Side-chain replacements in a minibinder against a phage protein

The starting design is a 93-residue minibinder that lies across the strands of its target, a phage protein, and reaches the adjoining loops.

Target: MDRTRLANIAADITLKHFFTDNDVSVISRNFENGDYAVLIKHVDPRYEYGYEYMGIYNFNSVEVAKERHKIMLEVMAGERLIPDE

Starting design: MKIKVKAKFKGEEEWKEGELAIDADGEENRKEAIAPLEIRNPGESAKDPLIEEFLIINIDIPPEEIAEQAAEKIKAMFPDKIEEVEAEVEEEN

A model of the two together, with the target as the first chain:
Amino acid sequence: MDRTRLANIAADITLKHFFTDNDVSVISRNFENGDYAVLIKHVDPRYEYGYEYMGIYNFNSVEVAKERHKIMLEVMAGERLIPDE
Amino acid sequence: MKIKVKAKFKGEEEWKEGELAIDADGEENRKEAIAPLEIRNPGESAKDPLIEEFLIINIDIPPEEIAEQAAEKIKAMFPDKIEEVEAEVEEEN
């Protein structure tokens, strides 16, 4: 997936994050191996350890990125949890 | 997969608890994973972890070796704070 697509996803998630009451943090990171990502961390007692992460990475396919983008929006809206696996 | 982590902090007797989450979903050919790490006081919520960081983990090896690699990397990443790390693969089945 190209850098511009991921940047647009990150911008969308960051913008919408300010309009949710759920305990969701948005994390945009560059990693030392050259990878980069946008992630959410969702804190919720329904998770086994009280939290989960979901990320969209530069190496993900467009199909995976679109699906995870949709899931992230649903989590921020309180409609679902981050799925296991 | 998840790797359970126990870390002994320098100057403290109580071991801290945490998890390393390895997410390789949808990317079968990758030899490395970017894994969120959290470490916290026993029994405390995920609201205020003591350590919140990301590791780059080689996943092209058996799970037990992934856990050993993680323990070594966590200890090396926090040499002023962590004295010892134990890690093991969490059993899901």

Binder Ile34, Pro36 and Phe54 cover a largely hydrophobic surface that includes target Phe31, Leu39, Tyr53 and Tyr57. Binder Glu38 and Glu52 pair with target Lys41, and binder Glu53 with target Arg29. On either side, the binder meets target Tyr49 and Tyr51, and target Phe59 and Asn60.

All structures and outcomes here come from computational prediction, and none has been measured. Each variant carries replacements in the binder and is compared with the reference, the best design so far. Its replacements are kept only if it ranks higher.

(1) Proline in place of Glu27, tyrosine in place of Arg30 and lysine in place of Glu92 are predicted to weaken binding. Pro27 and Tyr30 still touch target Phe59, but the hydrogen bonds to target Asn60 and Ser61 and the salt bridge to target Asp35 disappear. Lys92 offers little in return.

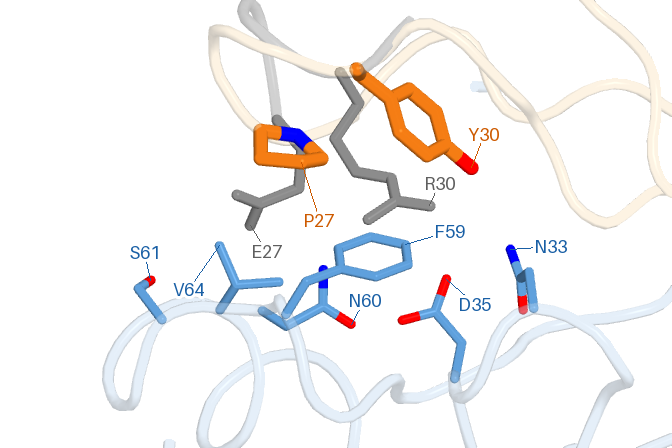
Proline and tyrosine (orange) in place of Glu27 and Arg30 (gray), with target Asp35, Phe59, Asn60 and Ser61 (blue). In every panel, a dashed line is a polar contact in that particular model; the text follows the consensus of the predictions, so the two can differ.

(2) With arginine in place of Glu19, histidine in place of Arg30 and asparagine in place of Arg40, the variant ranks lower. Arg19 exchanges a hydrogen bond to target Tyr51 for a salt bridge to target Glu52, while His30 holds target Asp35 by a hydrogen bond instead of a salt bridge. Reduced packing on target Tyr49 and Phe59 may add to the cost.

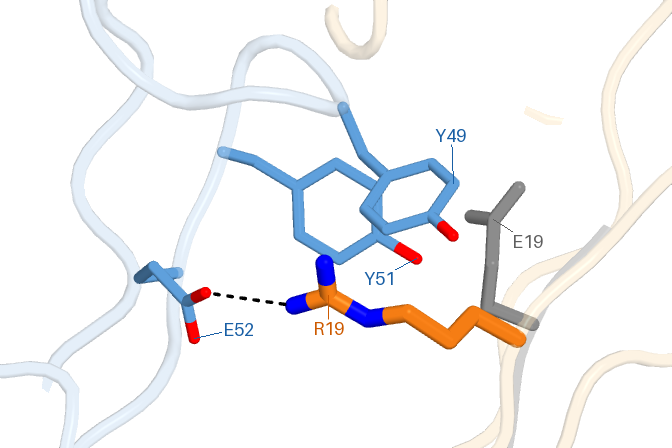
Arginine in place of Glu19, with target Tyr49, Tyr51 and Glu52.

(3) Phenylalanine in place of Glu19, arginine in place of Glu38 and lysine in place of Glu53 are expected to reduce affinity sharply. The charge reversals remove the salt bridges to target Lys41 and Arg29, and Arg38 pairs with target Glu52 in a shifted pose. Positive side chains probably suit this basic patch poorly.

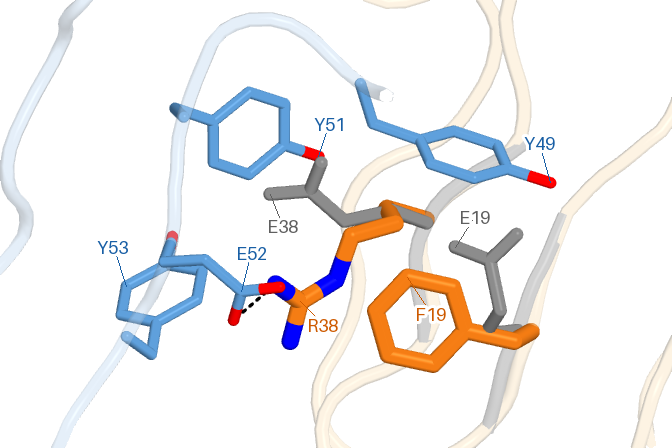
Arginine and phenylalanine in place of Glu38 and Glu19, with target Tyr49, Tyr51 and Glu52 and the old binder overlaid on the new pose.

(4) Leucine in place of Glu38, with proline in place of both Ala46 and Ile56, is predicted to strengthen binding. Leu38 rests on target Tyr51 and gives up polar bonds to target Lys41 and Tyr53, which binder Glu52 also engages. Pro46 keeps the backbone hydrogen bond to target Lys41 and adds contact with target Val43, while Pro56 leaves the interface. Nonpolar packing and new hydrogen bonds, from binder Ile34 to target Tyr57 and binder Arg40 to target Tyr49, may outweigh the losses. This variant becomes the reference.

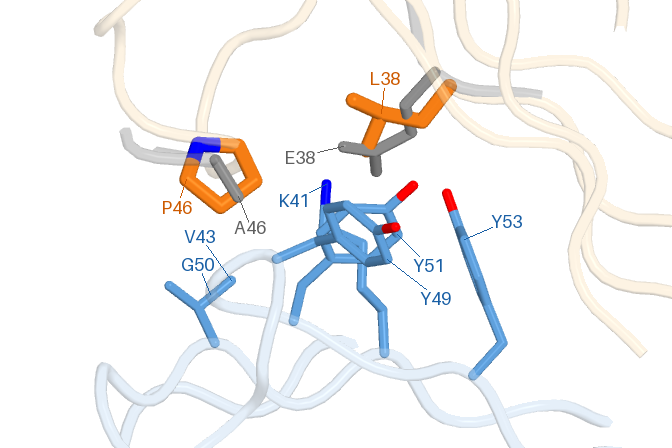
Proline and leucine in place of Ala46 and Glu38, with target Lys41, Val43 and Tyr51.

(5) Isoleucine in place of Glu19, tyrosine in place of Pro36 and valine in place of Glu90 are predicted to impair binding. The larger Tyr36 reaches target Tyr51 as well as Tyr53, but Ile19 and Val90 cannot supply the former hydrogen bonds to target Tyr51 and Tyr49. Binder Ile34 also loses its backbone bond to target Tyr57, suggesting a less favorable seating of the strand.

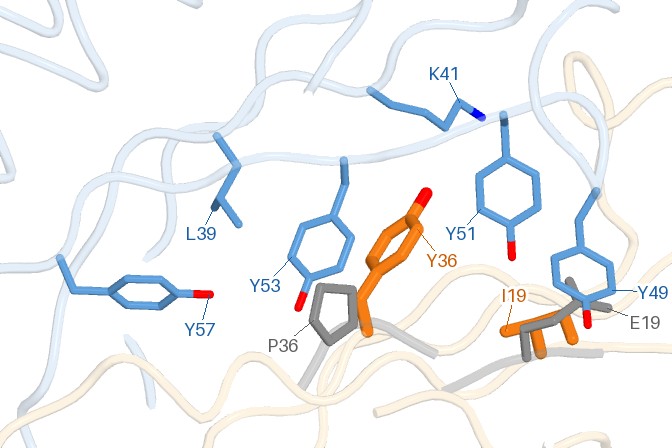
Tyrosine and isoleucine in place of Pro36 and Glu19, with target Tyr49, Tyr51 and Tyr53.

(6) The variant with arginine in place of Leu38, methionine in place of Glu53 and leucine in place of Glu90 ranks far lower. Met53 loses the salt bridge to target Arg29, and Leu90 lets go of target Tyr49. As in variant 3, Arg38 pairs with target Glu52 and the binder moves. Both variants also remove binder Glu53, so the two effects cannot be separated.

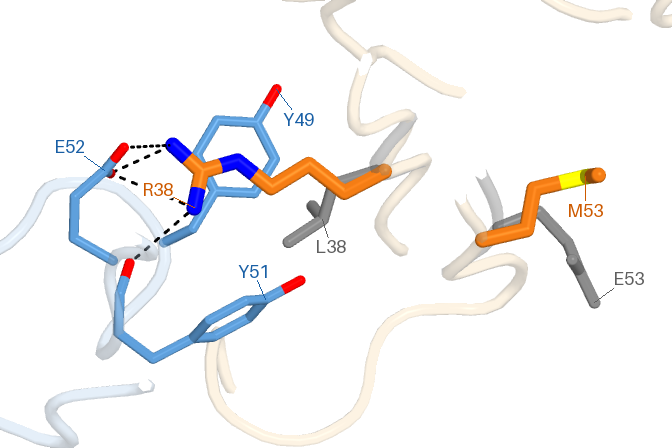
Arginine and methionine in place of Leu38 and Glu53, with target Tyr49, Tyr51 and Glu52 and the old binder overlaid on the new pose.

(7) Tryptophan in place of Lys2, glycine in place of Glu27 and serine in place of Arg40 are predicted to be deleterious. Trp2 lies against target Tyr49 and Tyr51 but forfeits the salt bridge to target Glu52. Gly27 and Ser40 lose hydrogen bonds to the target backbone at Ser61 and Tyr49, for which the added aromatic contact apparently does not compensate.

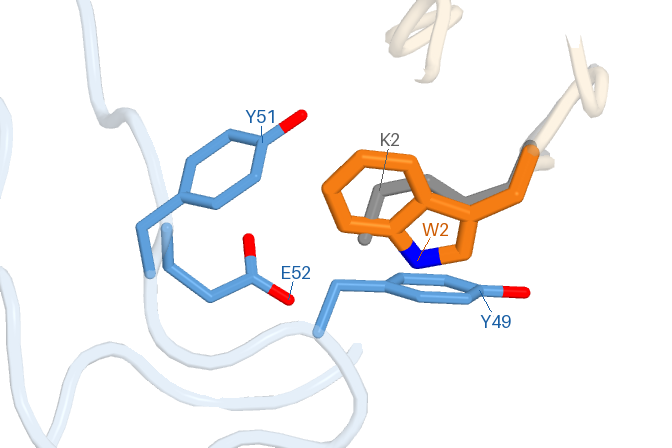
Tryptophan in place of Lys2, with target Tyr49, Tyr51 and Glu52.

(8) Lower affinity is expected with arginine in place of Glu32, glutamine in place of Leu38 and asparagine in place of Glu90. Gln38 gains a hydrogen bond to target Tyr53, but Arg32 loses one to target Asn33. Asn90 still bonds to target Tyr49 without packing against it, and binder Arg40 loses its bond there, so that loop may be held more loosely.

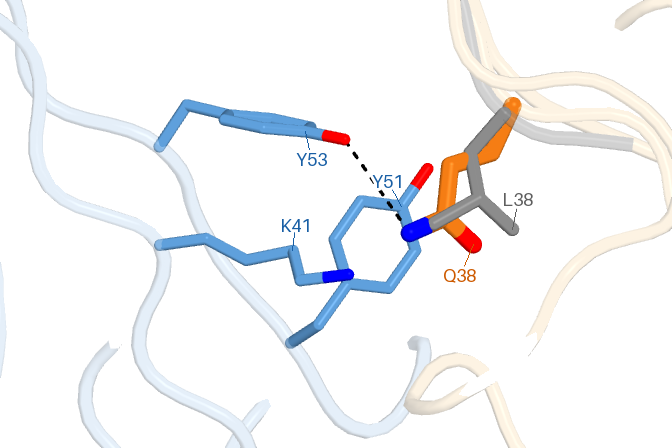
Glutamine in place of Leu38, with target Lys41, Tyr51 and Tyr53.

(9) Isoleucine in place of Glu19, proline in place of Lys31 and lysine in place of Glu92 are predicted to improve binding. Ile19 stays on target Tyr49 but leaves Tyr51, Pro31 has no stable contact, and Lys92 only grazes target Glu48 and Asp84. These contacts do not explain the gain, although a stiffer loop or attraction to the acidic residues could contribute. All three replacements enter the reference.

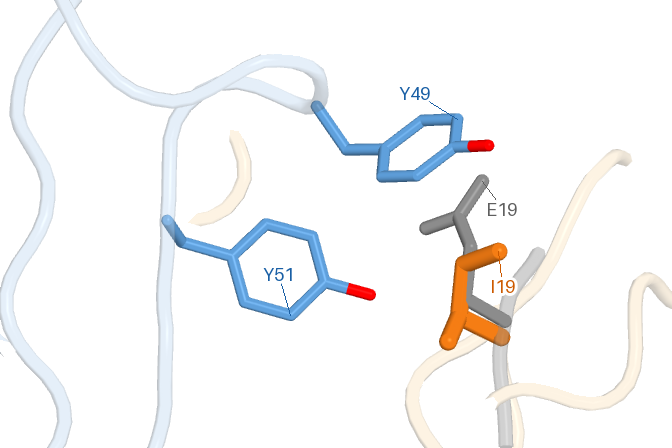
Isoleucine in place of Glu19, with target Tyr49 and Tyr51.

(10) Asparagine in place of Lys4, glutamine in place of Ile34 and glutamate in place of Leu38 are predicted to weaken binding greatly. Position 4 remains marginal, and Glu38 recovers its bonds to target Lys41 and Tyr53. Gln34 keeps the backbone hydrogen bond but no longer packs against target Asp35 or Tyr57, suggesting that this aromatic surface prefers a hydrophobic partner.

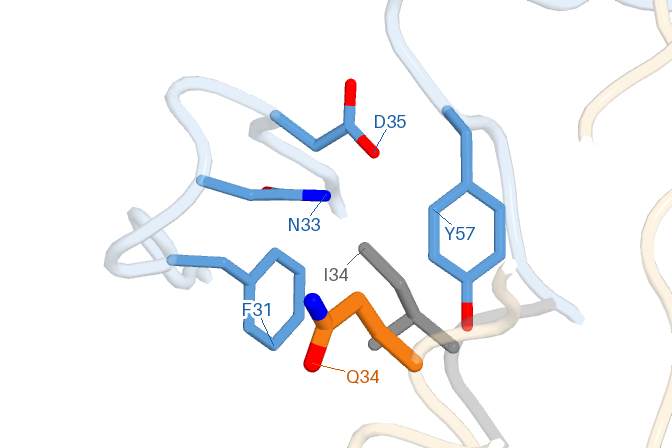
Glutamine in place of Ile34, with target Phe31, Asp35 and Tyr57.

(11) A large loss of affinity is expected from tyrosine in place of Arg40, alanine in place of Pro49 and glutamate in place of Lys92. Tyr40 still touches target Tyr51 but lacks the hydrogen bond to the backbone of target Tyr49. Ala49 loses a faint contact with target Lys41, and binder Pro46 loses its backbone bond to that lysine. Glu92 may also be repelled by target Glu48 and Asp84.

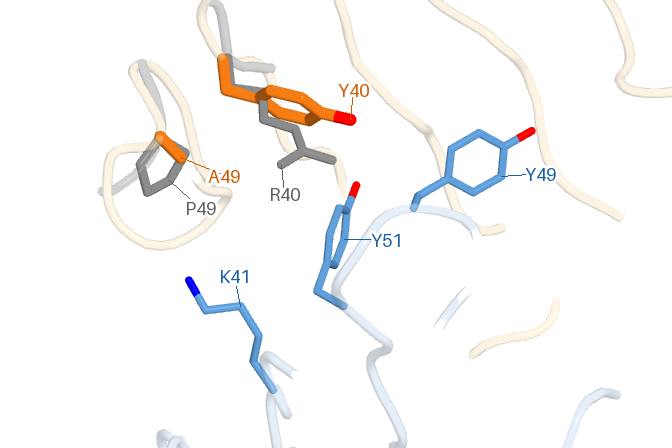
Tyrosine and alanine in place of Arg40 and Pro49, with target Lys41, Tyr49 and Tyr51.

(12) With serine in place of Asp25, tyrosine in place of Arg30 and asparagine in place of Lys47, the variant ranks higher and becomes the reference. Ser25 settles against target Tyr57, Tyr30 stays on target Phe59, and Asn47 hydrogen-bonds to target Asp23. Salt bridges to target Asp23, Asp35 and Arg68 are lost, but binder Ala24 now touches target Tyr53 and pairs backbone to backbone with target Gly55. This closer fit of the loop plausibly underlies the gain.

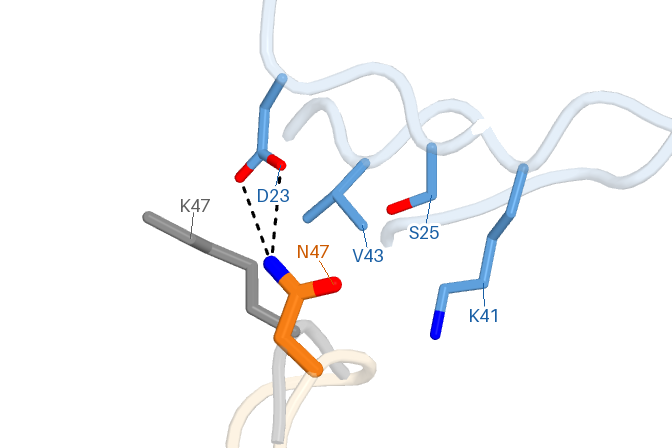
Asparagine in place of Lys47, with target Asp23, Lys41 and Val43.

(13) Lysine in place of Ala21, valine in place of Glu32 and alanine in place of Pro36 are predicted to impair binding. Lys21 gains a salt bridge to target Glu52 and a hydrogen bond to the backbone of target Tyr53, but binder Ala24 loses its hold on target Tyr53 and Gly55. Val32 remains peripheral, and the smaller Ala36 no longer reaches target Leu39.

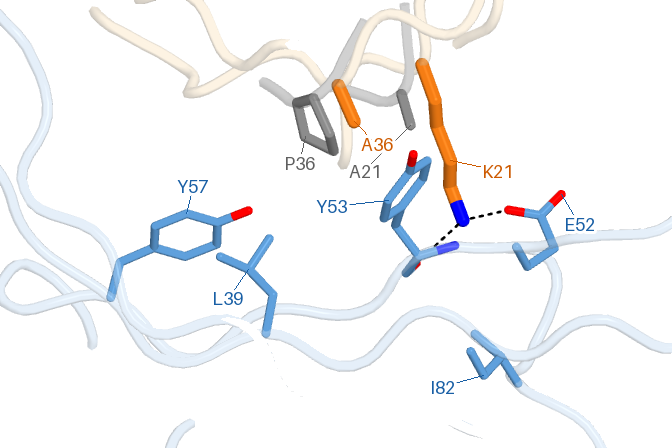
Lysine and alanine in place of Ala21 and Pro36, with target Leu39, Glu52 and Tyr53.

(14) Asparagine in place of Ala24, with alanine in place of both Pro36 and Glu44, is predicted to be strongly deleterious. The variant cannot be placed reliably on the target, so its contacts are unknown. In the reference, Glu44 has no stable partner, whereas Ala24 sits against target Tyr53 and Gly55. Asparagine may crowd that site while Ala36 weakens nearby packing.

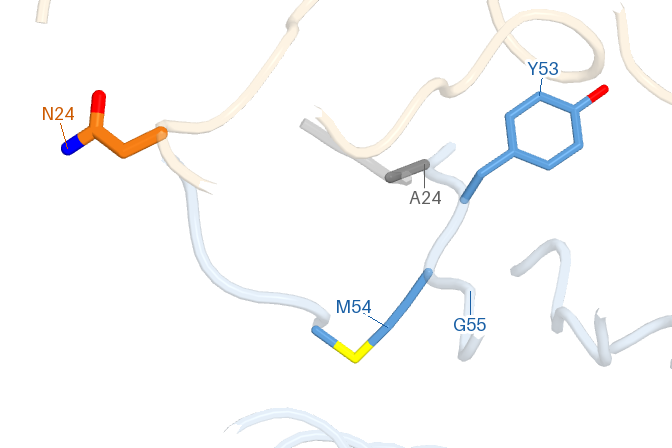
Asparagine in place of Ala24, overlaid on the reference pose, with target Tyr53, Met54 and Gly55.

(15) Glutamine in place of both Ile34 and Glu53, with leucine in place of Pro36, is expected to reduce affinity. Gln34 loses packing against target Asp35, Tyr57 and Phe59, much as in variant 10. Leu36 misses target Leu39 despite its size, and neutral Gln53 loses the salt bridge to target Arg29. Binder Ala24 also disengages, leaving several possible causes.

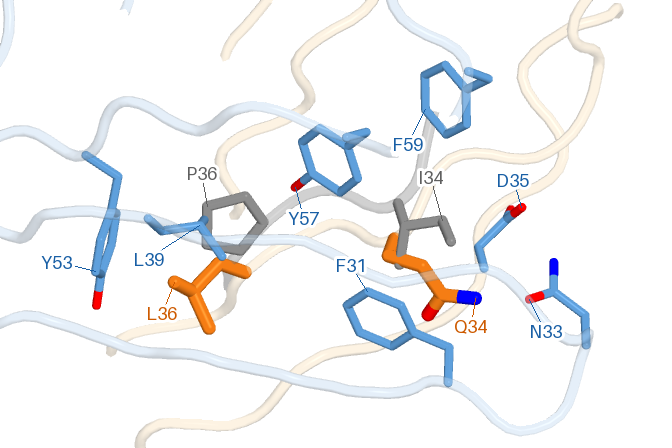
Glutamine and leucine in place of Ile34 and Pro36, with target Phe31, Leu39, Tyr53 and Tyr57.

(16) The variant with lysine in place of both Glu13 and Ala21, and isoleucine in place of Glu90, ranks much lower. Lys13 stays outside the interface. As in variant 13, Lys21 pairs with target Glu52 while binder Ala24 releases target Gly55, suggesting that the two interactions compete. Ile90 also loses the hydrogen bond and most of the contact with target Tyr49.

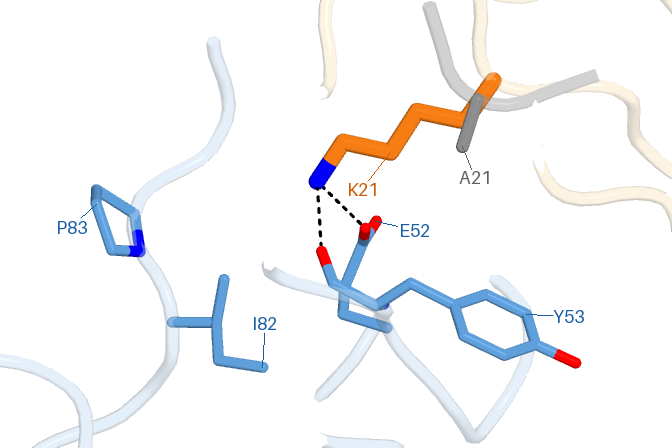
Lysine in place of Ala21, with target Glu52 and Tyr53.

(17) Leucine in place of Ala33, arginine in place of Glu52 and methionine in place of Glu90 are predicted to impair binding severely. No dependable pose emerges. In the reference, binder Glu52 bonds to target Lys41 and Tyr53, so arginine there could turn attraction into repulsion. Added bulk near target Phe59, or loss of the Glu90 bond to target Tyr49, may also matter.

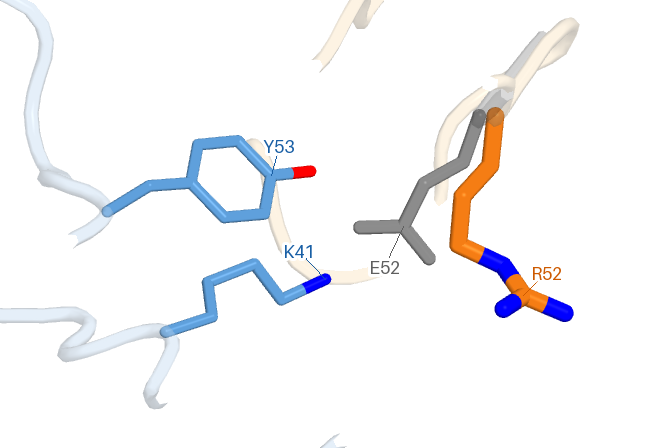
Arginine in place of binder Glu52, overlaid on the reference pose, with target Lys41 and Tyr53.

The best design is variant 12, which also carries the replacements of variants 4 and 9. It ranks far above the starting design, and its interface is predicted with confidence.

Final design: MKIKVKAKFKGEEEWKEGILAIDASGEENYPEAIAPLLIRNPGESPNDPLIEEFLPINIDIPPEEIAEQAAEKIKAMFPDKIEEVEAEVEEKN

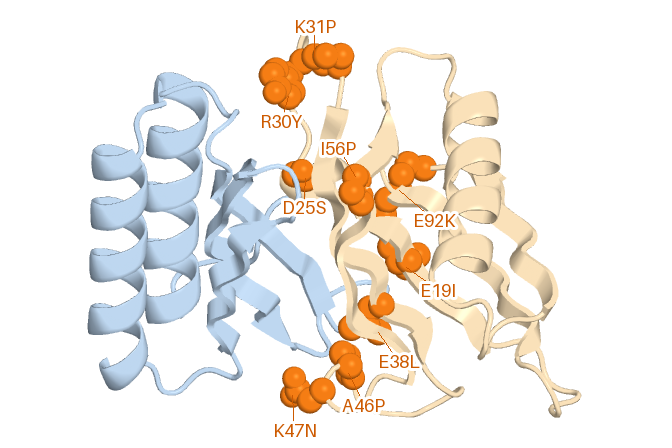
The final complex, with the target pale blue, the binder pale orange and side chains that differ from the start as orange spheres.

Because the replacements come in groups, preferences at single positions are inferences. The predictions favor a hydrophobic center on the binder: Ile34 against target Phe31 and Tyr57, Pro36 against target Leu39 and Tyr53, and Phe54 against target Ile27 and Phe31. Binder Ile19, Leu38 and Pro46 extend this packing over target Tyr49, Tyr51 and Val43.

Around that center, they favor acidic binder residues at 52 and 53, facing target Lys41 and Arg29. They also favor hydrogen bonds from binder Glu27 to target Asn60 and Ser61, and from binder Arg40 and Glu90 to target Tyr49. Small residues at binder positions 24 and 25 appear to let the loop pair with the backbone of target Gly55.

The predictions disfavor combinations with positive charge at binder positions 21, 38, 52 or 53, glutamine at 34, or replacement of Pro36, Arg40 or Glu90. A new salt bridge or aromatic contact is generally not predicted to help when backbone hydrogen bonds or central packing are lost alongside it.